# Mutations of a minibinder against 6-phosphogluconate phosphatase

The target was 6-phosphogluconate phosphatase from Betaproteobacteria.

Target sequence: MPDTATTPPRFTHLISDCDGVLIDSEAVALQALLELLGPRLPNLPEGVTLQGLIEPRLGQRLVPLMQDIYKELGLPQLPADEIMAIGNAVDAACDAQLRAVPGVAQALAAIPLPKAVASNSVSARVLSALERTGMAPLFDKRVFTPDLVGHAKPHPGVYLAAAAAFGVPPSQCLVLEDSVTGVTAAVAAGMTVLGFIGGGHIAAGQEARLKAAGAHVVFNDMASLPALVAAVMDTATV

Starting binder sequence: SSLIEKNARILERMLESDEEDAEEAEERFMERAEELEENFDGDEDELERALIKVAVDVYYEYQLRRRARSR

Modelled complex:
Amino acid sequence: MPDTATTPPRFTHLISDCDGVLIDSEAVALQALLELLGPRLPNLPEGVTLQGLIEPRLGQRLVPLMQDIYKELGLPQLPADEIMAIGNAVDAACDAQLRAVPGVAQALAAIPLPKAVASNSVSARVLSALERTGMAPLFDKRVFTPDLVGHAKPHPGVYLAAAAAFGVPPSQCLVLEDSVTGVTAAVAAGMTVLGFIGGGHIAAGQEARLKAAGAHVVFNDMASLPALVAAVMDTATV
Amino acid sequence: SSLIEKNARILERMLESDEEDAEEAEERFMERAEELEENFDGDEDELERALIKVAVDVYYEYQLRRRARSR
Repeated sequence: MPDTATTPPRFTHLISDCDGVLIDSEAVALQALLELLGPRLPNLPEGVTLQGLIEPRLGQRLVPLMQDIYKELGLPQLPADEIMAIGNAVDAACDAQLRAVPGVAQALAAIPLPKAVASNSVSARVLSALERTGMAPLFDKRVFTPDLVGHAKPHPGVYLAAAAAFGVPPSQCLVLEDSVTGVTAAVAAGMTVLGFIGGGHIAAGQEARLKAAGAHVVFNDMASLPALVAAVMDTATV
Repeated sequence: SSLIEKNARILERMLESDEEDAEEAEERFMERAEELEENFDGDEDELERALIKVAVDVYYEYQLRRRARSR
């Protein structure tokens, strides 16, 4: 039988990042980090801002993010209990100001692909956020996180676990991501990435950074996502 | 065990080829999964999470080996 008569679609499943794609939390996290770390870092090198150190690392887990900043600055690491307390305070701020990215629920509902979430947050927090924003039915509890898989982005583990749960090759998965760390993870998994740059906080040059990390295309408006997905699925060369 | 068989079938579906690299990946998964199960002292949910991690690790090694051989 000719293969062209029954060839399945190139992409069969969608995997979404949570923070910055579903949940508009990264601007809140940035502000909380500025308030908590700023007093601890009053003497940054000329031409270096704390915001400039934080923004490229959004999407990493909070403790490694802070550790990386201190390492880059050549400073002794904060004590373990202090760095954990800062991370907890940032999480609390994000939970207090929980909201969906504008238009994302409607966009995802219009895409007839099975969906999962791959996030660096803990699974309980992701599930709670999805429930509180009314998006939980879109994903049917398919949430993949470092507490489940033992690896955080940029390791591909959370994305590979989502593909494993679907029972499909990673090459059949489309990914929504807003961070270099997350794009790196999805590309390492062998997936095609649609980079989102329309969130509540986007650093200058983010489109170029996402493309350099391997994003296939970049978009800035969730209302355009269903048409973008359809276009990507229609091209044989993608 | 039935959990090992479940995750082995998942790995087989993730693999795109029946070639030597894919067969080696399946063998590595079975070996690590059986050793893990023998020494495991958690409940069934904890074991399943550990087996998912094994499958993920084996698949990622498979990707790295395929990339290395294509050069």

All structures and effects on binding were predicted computationally rather than measured.

## K53->R and R67->L

The double mutant K53->R and R67->L, in binder helix 3, ranked lower than the starting design. One mutation preserved a positive charge and the other replaced one with a hydrophobic group. Neither design could be placed reliably on the target, so contacts offered no explanation.

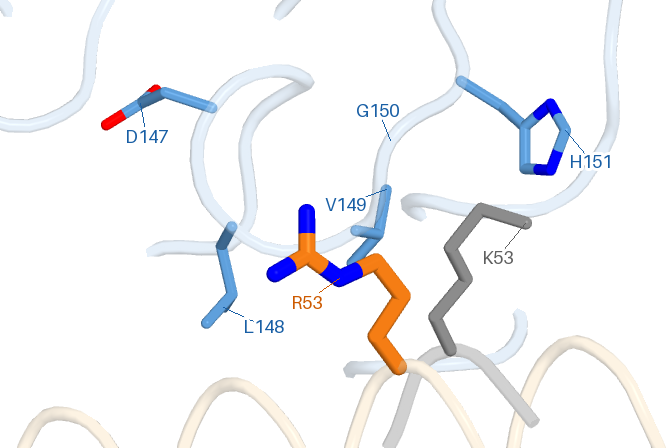
Binder mutation K53->R near target V149, G150 and H151, with the old side chain in gray, the new one in orange and target residues in blue. Here and below, any dashes link polar atoms that lie close in one sampled model; the description keeps to bonds found in a majority of the models.

## R13->L and V56->H

Combining R13->L in helix 1 with V56->H in helix 3 gave a mutant that underperformed the starting design in silico. It lost a charged hydrogen-bond donor and exchanged a small aliphatic group for a polar ring. Without a dependable binding geometry, the cause remained open.

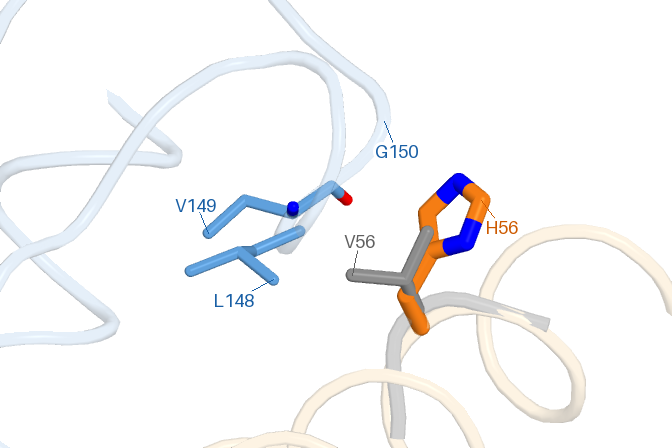
V56->H near target L148, V149 and G150, with the old binder superimposed on the new pose.

## V56->I

V56->I ranked worse than the starting design. Isoleucine kept the branched, hydrophobic character of valine and added one carbon, but both complexes were too uncertain to show how that volume mattered.

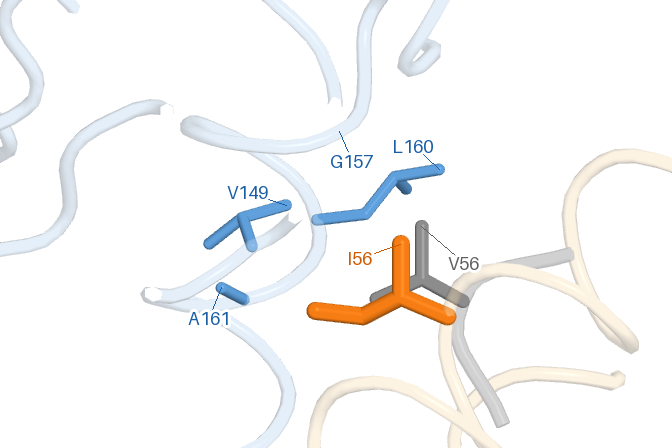
V56->I with target V149, G157, L160 and A161.

## M14->I

With M14->I in helix 1, the binder ranked below the starting design. Isoleucine is less flexible than methionine and branches close to the backbone, which may have suited this position poorly, although no reliable contacts were available to confirm it.

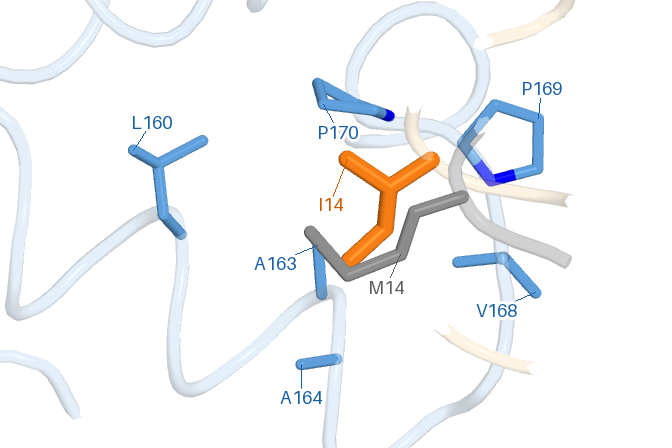
M14->I beside target L160, A164, P169 and P170.

## Y59->D

The helix 3 mutation Y59->D underperformed the starting design in silico. A large aromatic side chain became a short, negatively charged one that is less favorable in helices. The binder's placement remained unresolved.

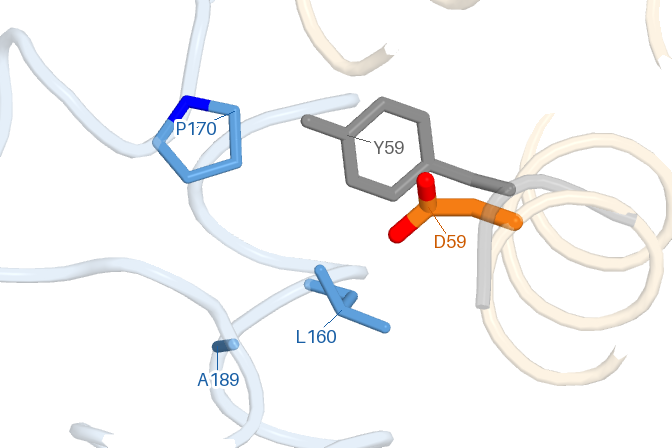
Y59->D with target L160, P170 and A189.

## L15->M

L15->M, in helix 1, ranked higher than the starting design and became the best design so far. The binder now adopted a well-defined position in the predicted complex, yet its M15 made no consistent contact with the target. The benefit was presumably indirect, perhaps through the way the flexible methionine fitted within the binder.

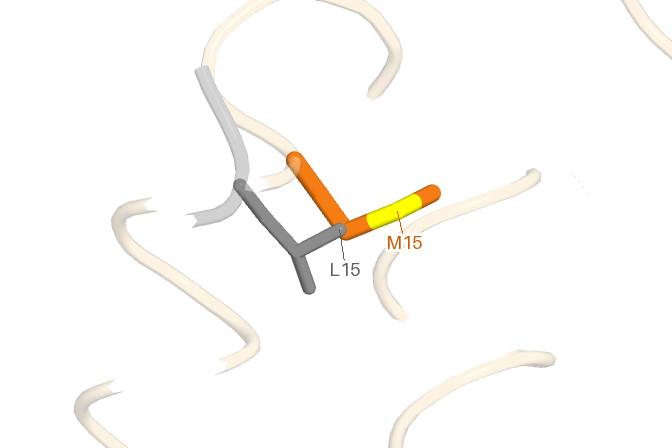
L15->M, with no target residue near enough to be shown.

## M14->R and E16->K

Adding M14->R and E16->K to the L15->M design made it rank far lower. Binder M14 had rested against target A164 and P170, while E16, in the loop after helix 1, had touched target P169 and hydrogen-bonded to S171. The mutant had no reliable placement. Putting a charge on a nonpolar patch, reversing the loop residue's charge, or both could have been responsible.

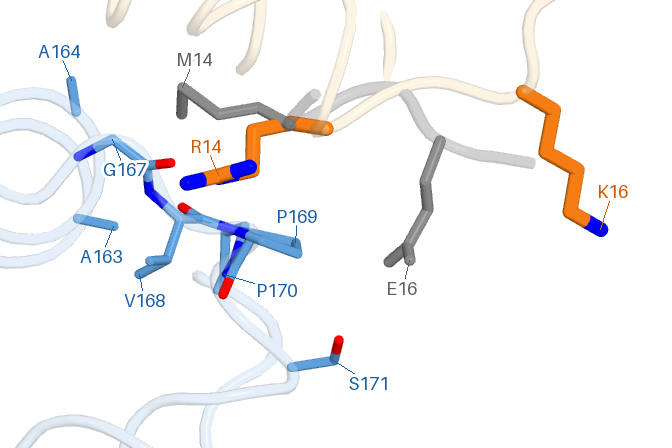
M14->R and E16->K superimposed on the earlier pose, near target A164, P169, P170 and S171.

## R13->N and E16->V

The mutant carrying R13->N and E16->V ranked worse than the best design so far. Binder R13 had formed a hydrogen bond with the backbone of target G167, which the shorter asparagine might not reach. Valine could not reproduce the side-chain hydrogen bond from binder E16 to target S171. The mutant's own contacts were uncertain.

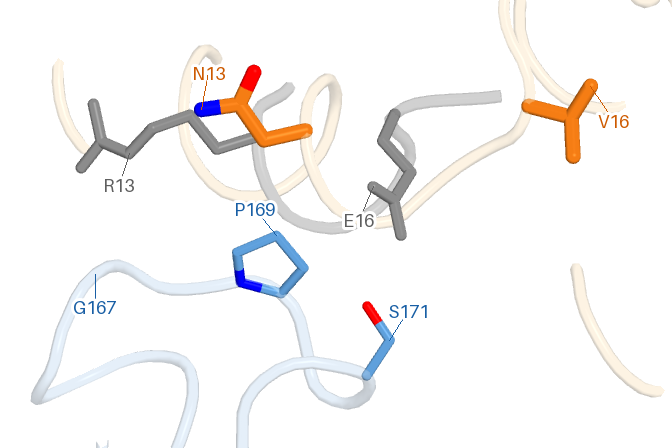
R13->N and E16->V with target G167, P169 and S171.

## I52->F

I52->F greatly underperformed the best design so far in silico. Binder I52, in helix 3, had lain against A161 on a target helix, and with phenylalanine the complex was no longer well defined. An alanine surface lets helices approach closely, so the rigid ring probably fitted poorly.

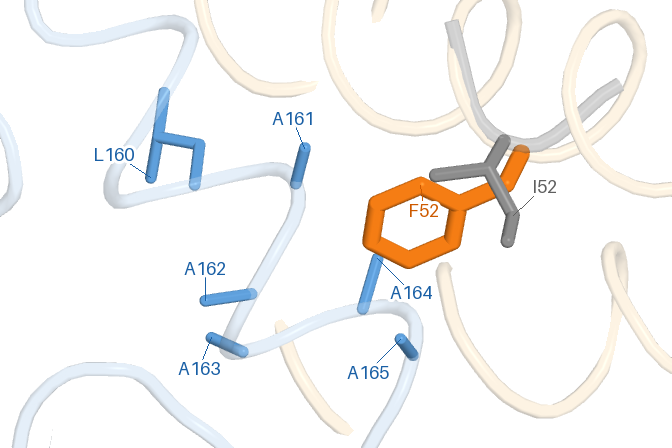
I52->F overlaid on the earlier pose, beside target A161, A164 and A165.

## R13->M and E16->S

Together, R13->M and E16->S ranked far below the best design so far. Methionine could not donate arginine's hydrogen bond to target G167, and serine, though polar, may have been too short to reach target S171. No dependable geometry emerged, consistent with a role for one or both polar links in positioning the binder.

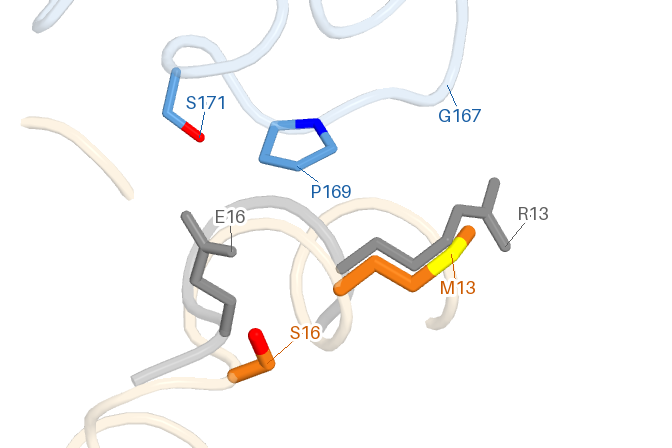
R13->M and E16->S overlaid on the earlier pose, with target G167, P169 and S171.

## I52->L and Y59->D

Pairing I52->L with Y59->D produced a mutant that ranked far worse than the best design so far. Binder Y59 had covered target L160 and P170, a nonpolar surface ill suited to aspartate. Leucine altered the branching of the side chain that had met target A161. The binder lost its defined placement, and the two effects could not be separated, although Y59->D alone had been unfavorable in the starting design.

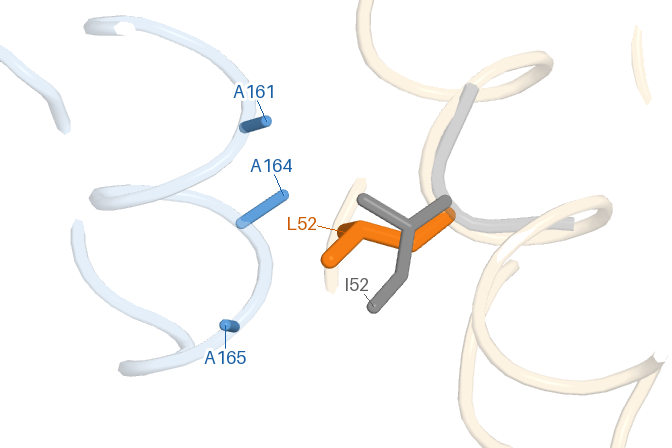
I52->L superimposed on the earlier pose, near target A161, A164 and A165.

## Y59->S and Y60->S

The Y59->S and Y60->S mutant underperformed the best design so far by a wide margin in silico. Both binder tyrosines had contacted target L160, with Y59 also reaching target P170 and Y60 reaching target H155 and P156. Serines kept the hydroxyl groups but removed the broad rings, which likely explained why the complex became uncertain.

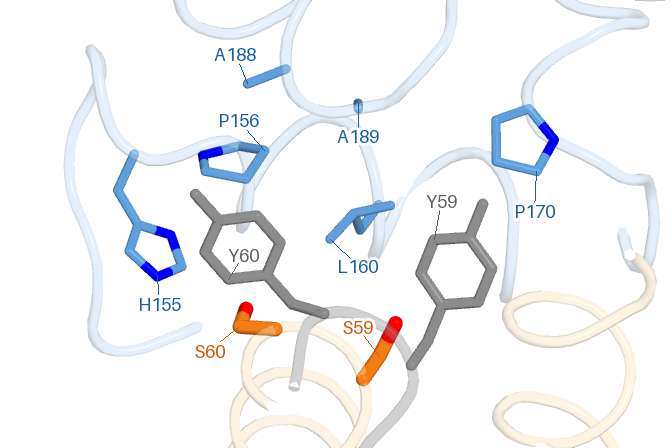
Y59->S and Y60->S with target H155, P156, L160 and P170.

## M14->L and Y60->I

With M14->L and Y60->I, the binder ranked much lower than the best design so far. Both replacements were hydrophobic, yet the mutant could not be positioned with confidence. Shape therefore seemed to matter: leucine may have lacked methionine's reach toward target A164 and P170, or isoleucine the flat face that tyrosine presented to target H155 and P156.

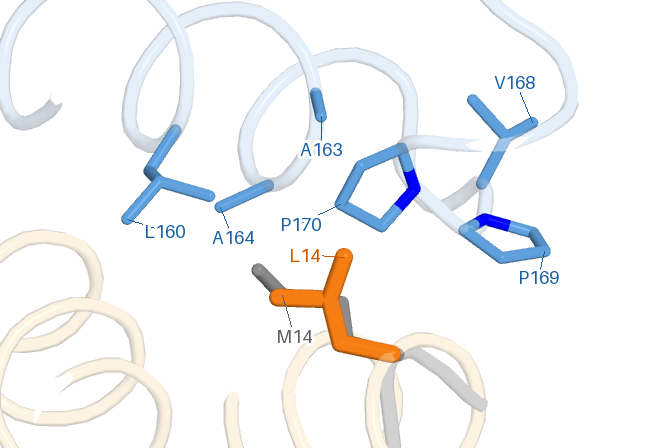
M14->L overlaid on the earlier pose, near target L160, A164 and P170.

## A55->I

A55->I ranked far higher than the best design so far and was carried forward alongside L15->M. Binder A55 had made no persistent target contact, whereas isoleucine extended from helix 3 to target A164. Neighboring binder V56 also gained a contact with target G157. The larger aliphatic group probably filled a gap above the target alanine and seated the helix more snugly.

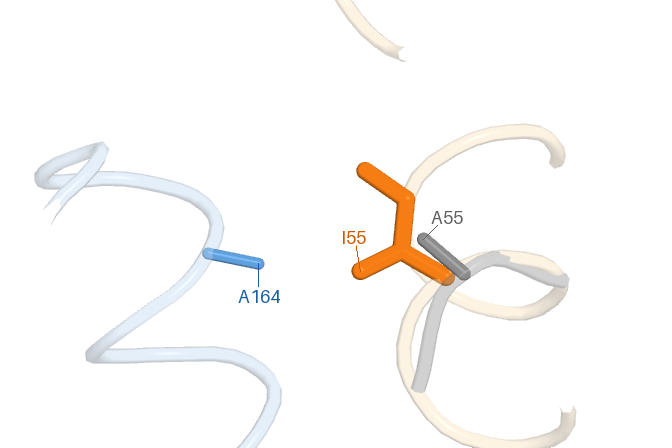
A55->I beside target A164.

## I52->K and I55->F

Introducing I52->K and I55->F made the mutant rank far worse than the best design so far. Binder I52 had by now contacted both target A161 and A165, but lysine only grazed target A164. Binder F55 still met A164, as isoleucine had. Elsewhere, binder Q63 gained a hydrogen bond to the backbone of target A189, and binder I10 lost contact with target G167. These changes suggested that the charge, the bulky ring or both had shifted the binder on the alanine patch.

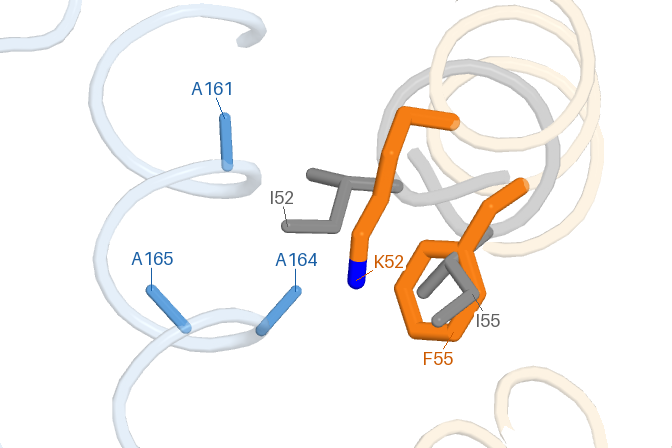
I52->K and I55->F with target A161, A164 and A165.

## K53->R and V56->L

The combination of K53->R and V56->L strongly underperformed the best design so far in silico. Binder K53 had leaned on target V149, and binder V56 had nestled among target G157, L160 and A161. The mutant had no trustworthy placement. Crowding at position 56 was plausible, since every mutant with a larger residue there ranked lower, but a cost from arginine could not be excluded.

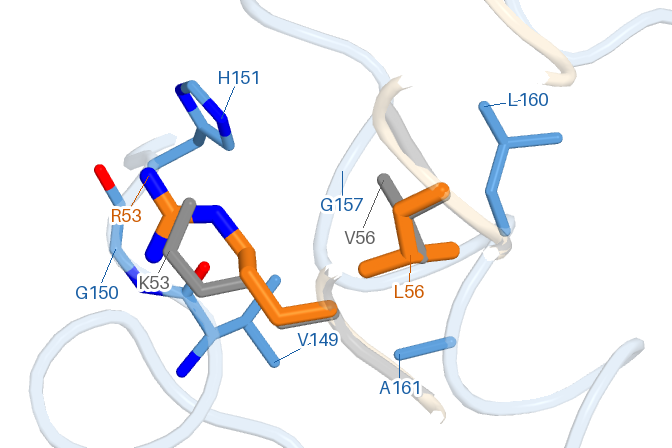
K53->R and V56->L superimposed on the earlier pose, with target V149, G157, L160 and A161.

## E26->L and Y62->W

E26->L in helix 2 and Y62->W in helix 3 together outperformed the best design so far in silico, and both were retained. Neither position consistently touched the target before or after mutation, although binder Q63 gained a hydrogen bond to the backbone of target A188. An indirect adjustment of the binder's helices was possible, but neither mutation could be credited individually.

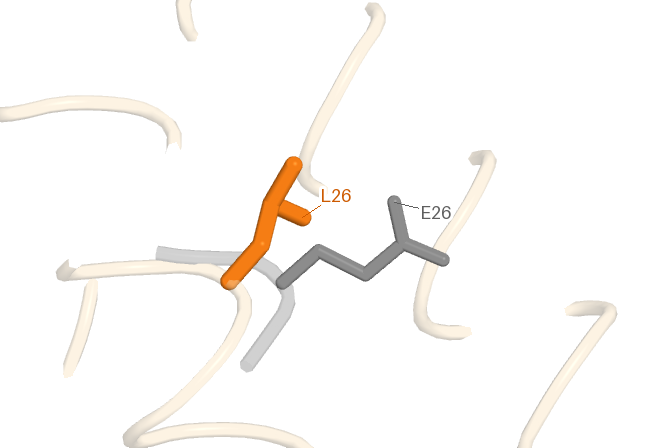
E26->L, with no target residue close enough to appear.

## The final design and the preferences of the target

The best design overall carried L15->M, E26->L, A55->I and Y62->W. It ranked far higher than the starting design and had a confidently predicted interface.

Final binder sequence: SSLIEKNARILERMMESDEEDAEEALERFMERAEELEENFDGDEDELERALIKVIVDVYYEWQLRRRARSR

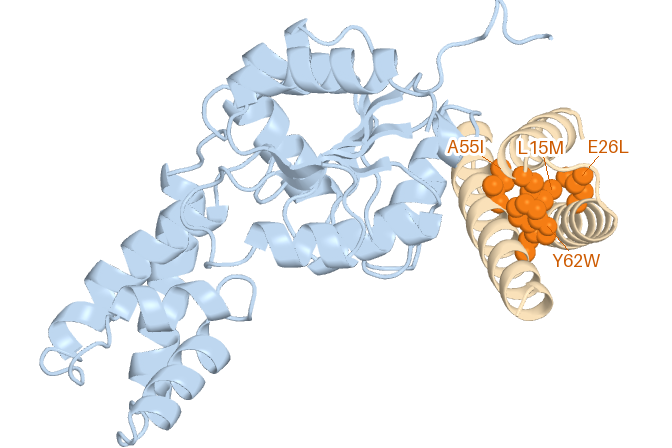
The final complex, with the target in pale blue, the binder in pale orange and side chains differing from the start as orange spheres.

The predictions favored a binder whose helix 3 laid aliphatic side chains over the target's glycine- and alanine-rich helical face: binder I52 on target A161 and A165, I55 on A164, and a compact V56 among G157, L160 and A161. Aromatic rings were preferred alongside, with binder Y59 on target L160 and P170, and Y60 on target H155 and P156. From helix 1, binder I10 and a flexible M14 completed the nonpolar cover around target A164.

Around this core, the favored design used polar side chains for hydrogen bonds: binder R13 and Q63 to the target backbone at G167 and A188, and binder E16 and D57 to target S171 and H151, respectively. Binder K53 lay against target V149. Away from the contacts, binder M15 and the L26 and W62 pair appeared to help indirectly.

The predictions disfavored phenylalanine at binder position 52, isoleucine at 14 or 56, and aspartate at 59. Evidence from double mutants also argued against placing charges on the nonpolar patch, removing the tyrosine rings at 59 and 60, or giving up the hydrogen bonds of R13 and E16. At the interface, added bulk improved predicted binding only at position 55, where the original side chain had not reached the target.